The binder covered a patch of a Paracoccus BLUF domain-containing protein where helices and loops met a few strand residues. Leucines and aromatic rings made much of this surface hydrophobic, with charged side chains among them. The binder was a nanobody (VHH) of 115 residues.

Target sequence: MTSEHGPEDGLTHFLYRSNARANFTAEDLRTIVAEARNRNSSCGVTGCLHFEDGLFFQWLEGPKIALDMIIALIRNDPRHEDMTDLSYGPLTARRFADWSMRATDRHRASLLDWFASNQVSTIDRIAYAGSVSAFLVAISV

Starting binder sequence: QLQLVESGGGLVQAGGSMRLSCAASRNLGRYLVGWHRQAPGKQRELVAKILRDKTTYADSVKGRFTISRDNTKNTVYLQMNSLKVEDTAVYYCAAFDALLGNDYWGQGTQVTVSS

Here is the predicted structure of the unmutated complex.
């Protein structure tokens, strides 16, 4: 269950990819997830963090002001680098309403396997962000 | 940057066989690697793709073509059997990094099937 807000005017999403620092461990991932859960729950942000082969993929959704503040914190977080924005904009309904931060990794599902098994075009760069977000939704059910 | 170099193309009689190679400048384990072809006057089309041990083929080549890889040589192969005149095309190797959203293409190698 998301926060107690009614109709979600100003609901915004952000999807990005980044590189984990060298020597990143499972304990580091648990720490990042715990911090994200605490932060997000306090400001009505929900989302999913997927870690695969040294890369983070994260979808965040929530009120625009809160989301923009969190994005700024993420851009300055030293635990990752080479951050790439994949998608940002208005959102009509939350995709992870029950999760202040859903965490997944290769043991749960693989983005590479998902691309190999699905009809998503490997050369359609405009649809890439949509494909990543669809994967994140599919593995959170 | 990932570099891909195709080889093995040439002239072959209909009904014959040919093997194409795609040599990569680094390990391809993270890449969805595919062979594409472009016949004169036609759009480029996917022929076969491979990620790890999972393979997919265009309907027009199923049962005749086999994609495989040799991880020790950073090379992906396309074995083409029972070749037809309509298989005549420039064949391109492509690698897609689904984690970074980038693709890389080789220069292409000509395959010509004569009747």
């Amino acid at each position: 269950m998301t926060s107690e807000h009614g109709p979600e005017d100003g609901l915004t999403h952000f999807l990005y990819r980044s590189n984990a620092r060298a020597n990143f461990t499972a304990e580091d991932l648990r720490t990042i997830v715990a911090e994200a859960r605490n932060r997000n729950s306090s400001c009505g942000v929900t989302g999913c963090l997927h870690f695969e082969d040294g890369l983070f993929f994260q979808w965040l959704e929530g009120p625009k002001i809160a989301l923009d503040m969190i994005i700024a914190l993420i851009r300055n977080d030293p635990r990752h680098e080479d951050m790439t924005d994949l998608s940002y904009g208005p959102l009509t309904a939350r995709r992870f309403a029950d999760w202040s931060m859903r965490a997944t990794d290769r043991h749960r599902a693989s983005l590479l396997d998902w691309f190999a098994s699905n009809q998503v075009s490997t050369i359609d760069r405009i649809a890439y962000a949509g494909s990543v977000s669809a994967f994140l939704v599919a593995i959170s059910v | 940057q990932l570099q891909l170099v195709e080889s093995g193309g040439g002239l072959v009689q209909a009904g014959g066989s040919m093997r194409l190679s795609c040599a990569a400048s680094r390990n391809l384990g993270r890449y969805l690697v595919g062979w594409h072809r472009q016949a004169p006057g036609k759009q480029r089309e996917l022929v076969a793709k491979i990620l790890r041990d999972k393979t997919t083929y265009a309907d027009s080549v199923k049962g005749r073509f086999t994609i495989s890889r040799d991880n020790t040589k950073n090379t992906v192969y396309l074995q083409m059997n029972s070749l037809k005149v309509e298989d005549t095309a420039v064949y391109y190797c492509a690698a897609f990094d689904a984690l970074l959203g980038n693709d890389y293409w080789g220069q292409g190698t000509q395959v010509t099937v004569s009747s």

Numbering runs sequentially along each chain and follows no antibody scheme. At the start, the binder's CDR1 and CDR2 loops lay against target L112, D113, A116 and T122, while CDR3 stretched from target F115 and Y128 across to the strands. All structures and outcomes here were computed, by comparing predicted interfaces, and none was measured.

## Mutant 1: K54W

Binder K54, in CDR2, only grazed target S117. After K54W, the binder was predicted to bind more loosely than the starting design, which remained the running best. The model could not place the mutant reliably, and so faint an original contact did little to explain why.

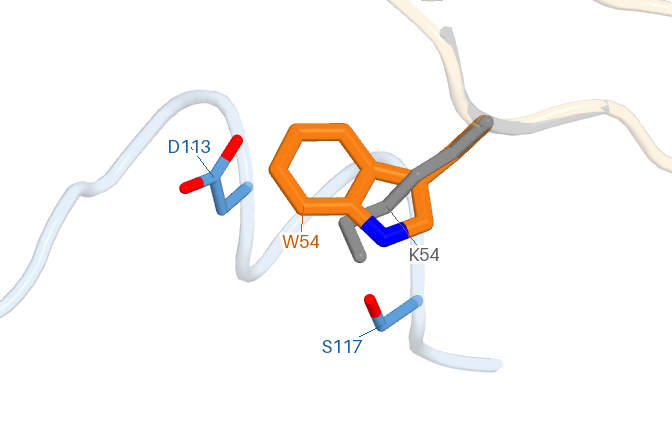
K54W overlaid on the earlier pose, with the old side chain gray, the new one orange, and target D113 and S117 blue. The close-ups each come from a single predicted structure, whose polar contacts are dashed; some don't hold up in repeat predictions, and the text doesn't count them.

## Mutant 2: K49W

Another CDR2 lysine, K49, just brushed target N118. Per the model, K49W probably impaired recognition of the target. No dependable binding geometry emerged. Tryptophan may have been too bulky, or the lysine's charge may have mattered.

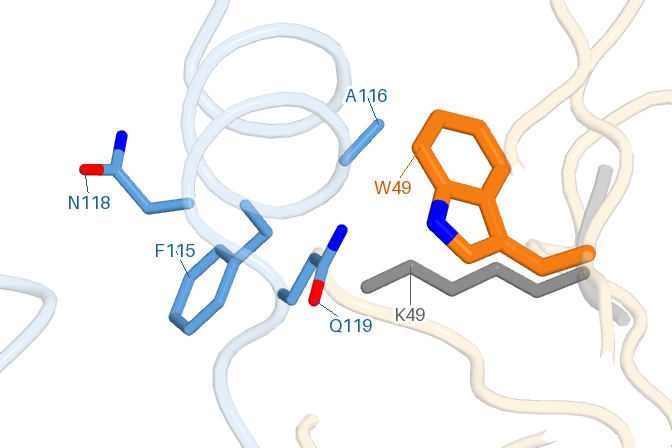
K49W beside target F115, A116, N118 and Q119.

## Mutant 3: N102W

N102, in the binder's CDR3, had no lasting contact with the target. The N102W mutant, set against the running best, was a weaker predicted binder. Its placement was uncertain, and the contacts offered no explanation.

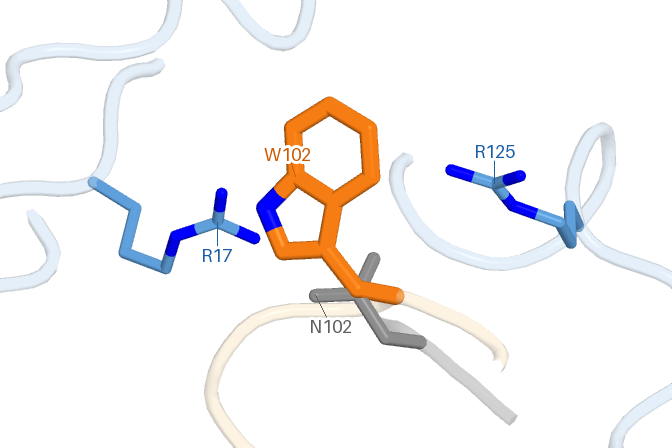
N102W with target R17 and R125.

## Mutant 4: L51V

Binder L51, in CDR2, rested against L112 and A116 on a target helix. After L51V, the binder was expected to hold less tightly. New contacts could not be assigned, but valine is shorter than leucine and may have failed to reach the helix.

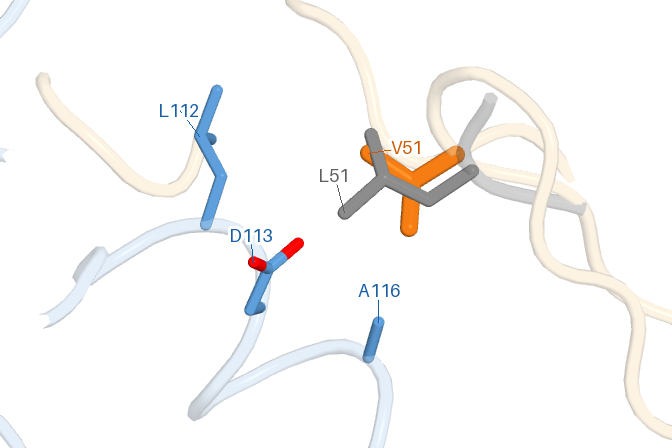
L51V near target L112, D113 and A116.

## Mutant 5: R30H

R30, in CDR1, leaned on target L112. In the model, R30H probably weakened recognition, and the complex was poorly defined. Arginine's long, flexible stem can lie along a leucine, something a compact histidine ring may not have reproduced.

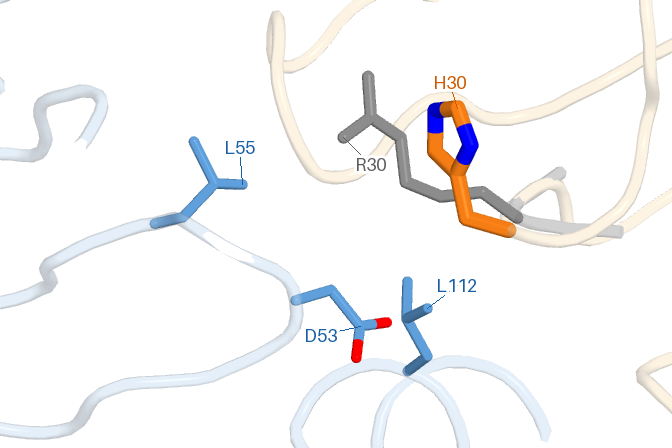
R30H with target D53, L55 and L112.

## Mutant 6: R30V, R52E, L99T

Binder R30 touched target L112, while R52 in CDR2 formed a salt bridge with target D113. L99 in CDR3 nestled among target E52, D53, L55, F57, L111 and L112. This mutant was computed to be a weaker binder than the running best, with no trustworthy pose. Placing an acid near D113 or shrinking L99 could each have hurt, but the effects were inseparable.

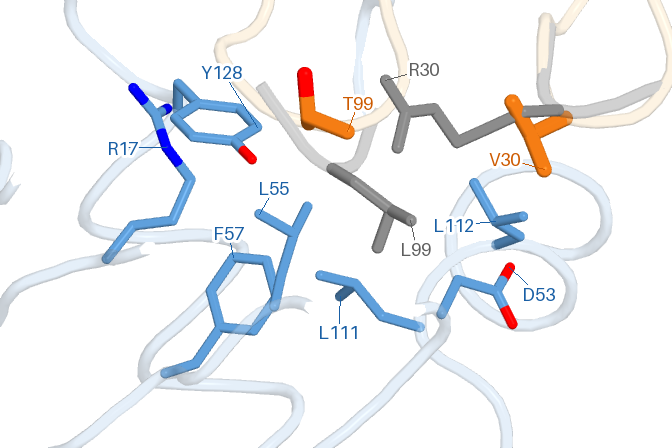
L99T and R30V overlaid on the earlier pose, with target L55, F57, L111 and L112.

## Mutant 7: K49Y, K54T, N102A

Binder K49 and K54 skimmed target N118 and S117, respectively, and N102 made no stable contact. After the three mutations, predicted binding was looser. The model found no convincing arrangement, and those sparse contacts pointed to no single cause.

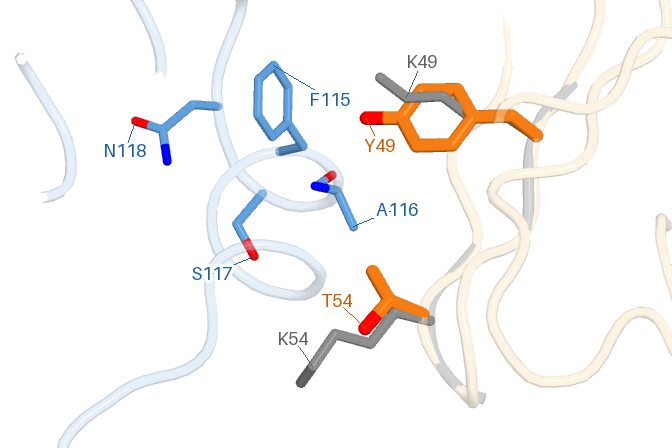
K49Y and K54T overlaid on the earlier pose, with target F115, A116, S117 and N118.

## Mutant 8: K49Y

Here K49Y alone replaced the lysine that brushed target N118. Per the model, it probably impaired recognition, again leaving the pose unresolved. Both aromatic replacements had now fared poorly on their own, suggesting limited room or a role for the positive charge.

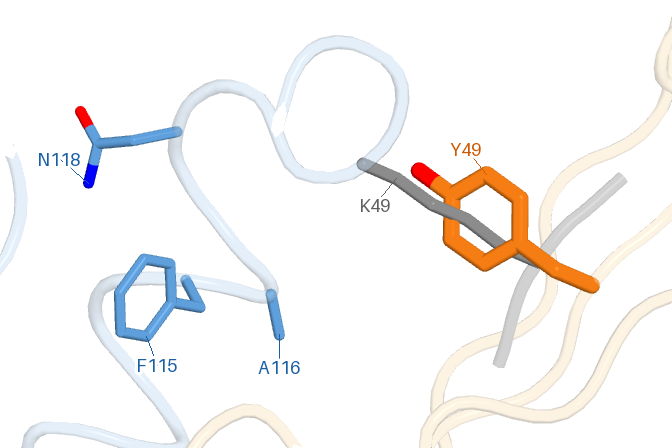
K49Y beside target F115, A116 and N118.

## Mutant 9: K49V, G101M, D103K

All three binder residues made glancing contacts: K49 with target N118, and in CDR3, G101 with target R17 and Y128 and D103 with target I123. Against the running best, the mutant was a weaker modelled binder and could not be positioned with confidence. Losing glycine's flexibility might have strained CDR3, though that mutation was never isolated.

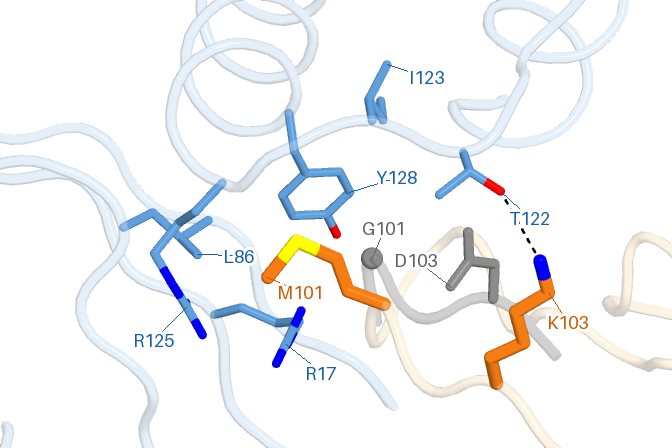
G101M and D103K with target R17, I123, R125 and Y128.

## Mutant 10: R52H, F96H, L99N

Binder R52 paired with target D113, F96 in CDR3 lay against target F115, T122 and Y128, and L99 occupied the pocket by target L55 and F57. After these mutations, the binder was predicted to bind more loosely. No reliable contacts could be read. Making hydrophobic CDR3 residues polar was a plausible cost, as was losing the salt bridge.

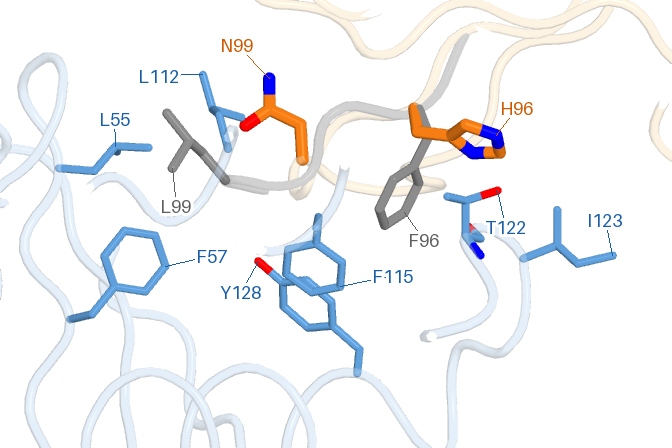
L99N and F96H overlaid on the earlier pose, with target L55, F57, F115 and Y128.

## Mutant 11: R30Y, K49I, A98V

Binder R30 met target L112, and K49 grazed target N118. A98, in CDR3, touched target F115 and made a backbone hydrogen bond to Y128. The model suggested that this combination impaired recognition. Without a settled pose, the loss could not be traced to any one mutation.

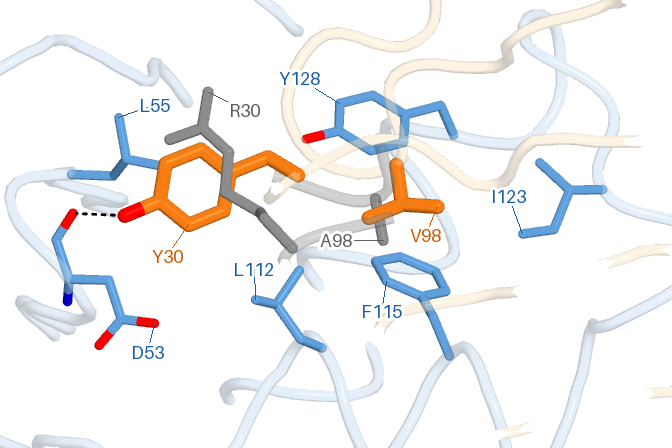
A98V and R30Y with target L55, L112, F115 and Y128.

## Mutant 12: R52V

Binder R52 had mixed surroundings, attracted to target D113 but close to the like charge of target R106. The R52V mutant was a weaker predicted binder than the running best, still the starting design. Its placement was unclear. Valine may have given up the salt bridge while being too short to offer packing in exchange.

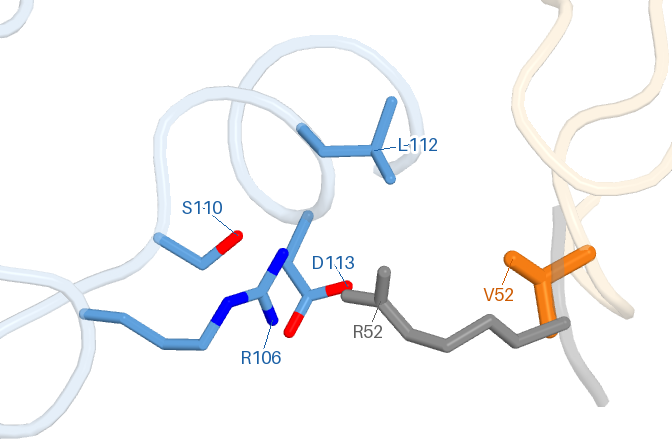
R52V near target R106, S110, L112 and D113.

## Mutant 13: L99Y

Binder L99 sat against hydrophobic target L55, F57, L111 and L112, but also acidic E52 and D53, and its backbone hydrogen-bonded to Y128. After L99Y, the binder was predicted to bind tighter and became the running best.

Y99 kept those contacts and added hydrogen bonds to target E52, D53 and R106, plus a backbone hydrogen bond to R17. Binder L100 lost its contact with target L55. Tyrosine likely suited both parts of the pocket, its ring matching the hydrophobic wall and its hydroxyl the polar rim.

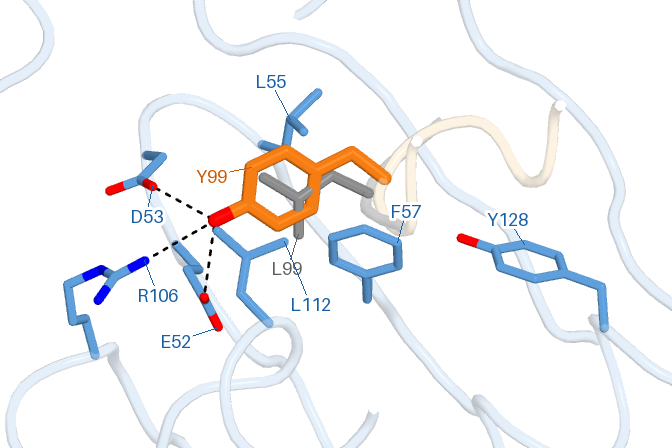
L99Y among target E52, D53, L55, F57 and R106.

## Mutant 14: Y99W

Y99W replaced the tyrosine that filled this pocket and bonded to target E52, D53 and R106. Per the model, it probably impaired recognition, so Y99 stayed. No credible pose was found. Tryptophan lacks the hydroxyl, and its larger ring system may not have fitted.

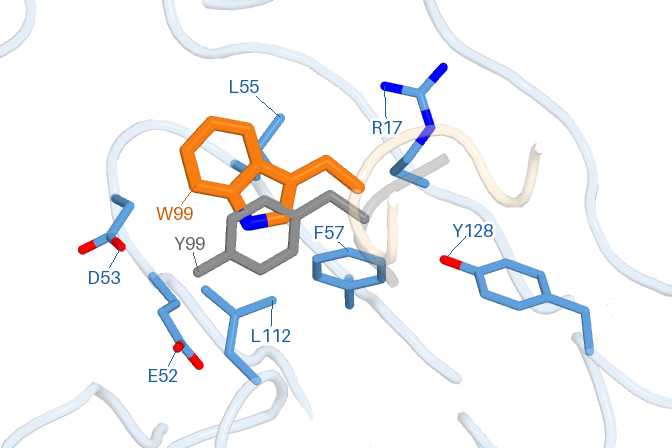
Y99W among target E52, D53, L55, F57 and Y128.

## Mutant 15: A98V

Binder A98 offered only a methyl group to target F115, alongside its backbone bond to Y128. The A98V mutant, set against the running best, was a stronger predicted binder, and V98 was carried forward with Y99.

Valine preserved both interactions and also reached target L111 and L112. Nearby, binder R30 gained packing on L112, as seen at the start, L51 shifted from L112 to F115, and F96 lost contact with F115. The extra methyl groups probably filled space against the helix. The same mutation was in mutant 11, where its companions or the absence of Y99 may have masked its value.

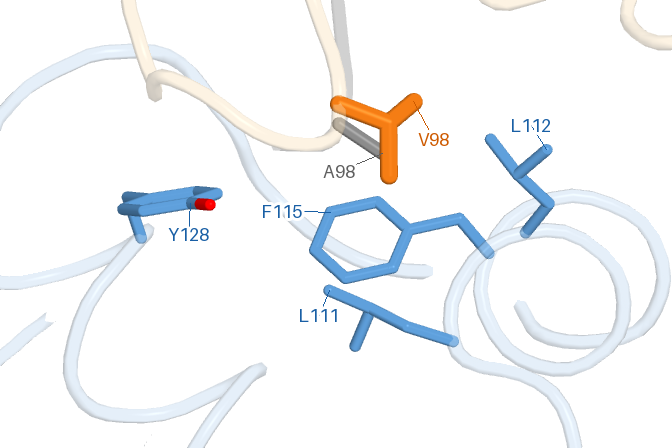
A98V against target L111, L112, F115 and Y128.

## Mutant 16: G29Y, R52L, D103G

In the running best, neither G29 in CDR1 nor D103 touched the target consistently. Binder R52 bridged to target D113, lay on A116 and remained near R106. After the three mutations, the binder was expected to bind tighter, and all were kept.

Y29 settled against target L112, L52 against L112 and D113, and binder F96 gained contact with target I123. G103 made no steady contact. Leucine, longer than valine, may have replaced the salt bridge with packing while relieving repulsion from R106, but no mutation could be credited individually.

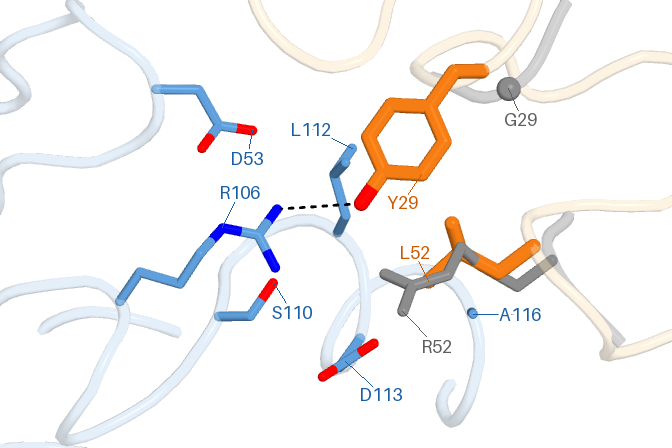
R52L and G29Y with target R106, L112, D113 and A116.

## What the target wanted

The overall best design carried G29Y, R52L, A98V, L99Y and D103G. It was predicted to be far better than the start, with moderate confidence in its modelled interface.

Final binder sequence: QLQLVESGGGLVQAGGSMRLSCAASRNLYRYLVGWHRQAPGKQRELVAKILLDKTTYADSVKGRFTISRDNTKNTVYLQMNSLKVEDTAVYYCAAFDVYLGNGYWGQGTQVTVSS

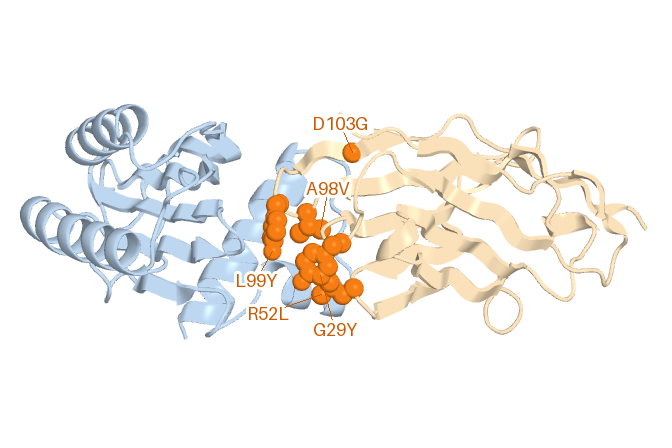
The final complex, with the target pale blue, the binder pale orange and the side chains that differ from the start as orange spheres.

The predictions favored an interface centered on CDR3. Position 99 did best with tyrosine, which combined hydrophobic packing with hydrogen bonds to target E52, D53 and R106. Position 98 preferred valine to alanine against target L111, L112 and F115. On either side, aromatic F96 covered target T122, I123 and Y128, and L100 held target R17. From the other loops, binder Y29, R30, L51 and L52 laid rings or long side chains along the helix bearing target L112, although Y29 and L52 were supported only as part of a group.

The predictions disfavored tryptophan at binder positions 49, 54, 99 and 102, tyrosine at 49, histidine at 30, and valine at 51 or 52. Combinations that put smaller polar residues at 96 or 99 also fared poorly. Added bulk was most clearly favored where it extended an existing contact and matched the chemistry around it.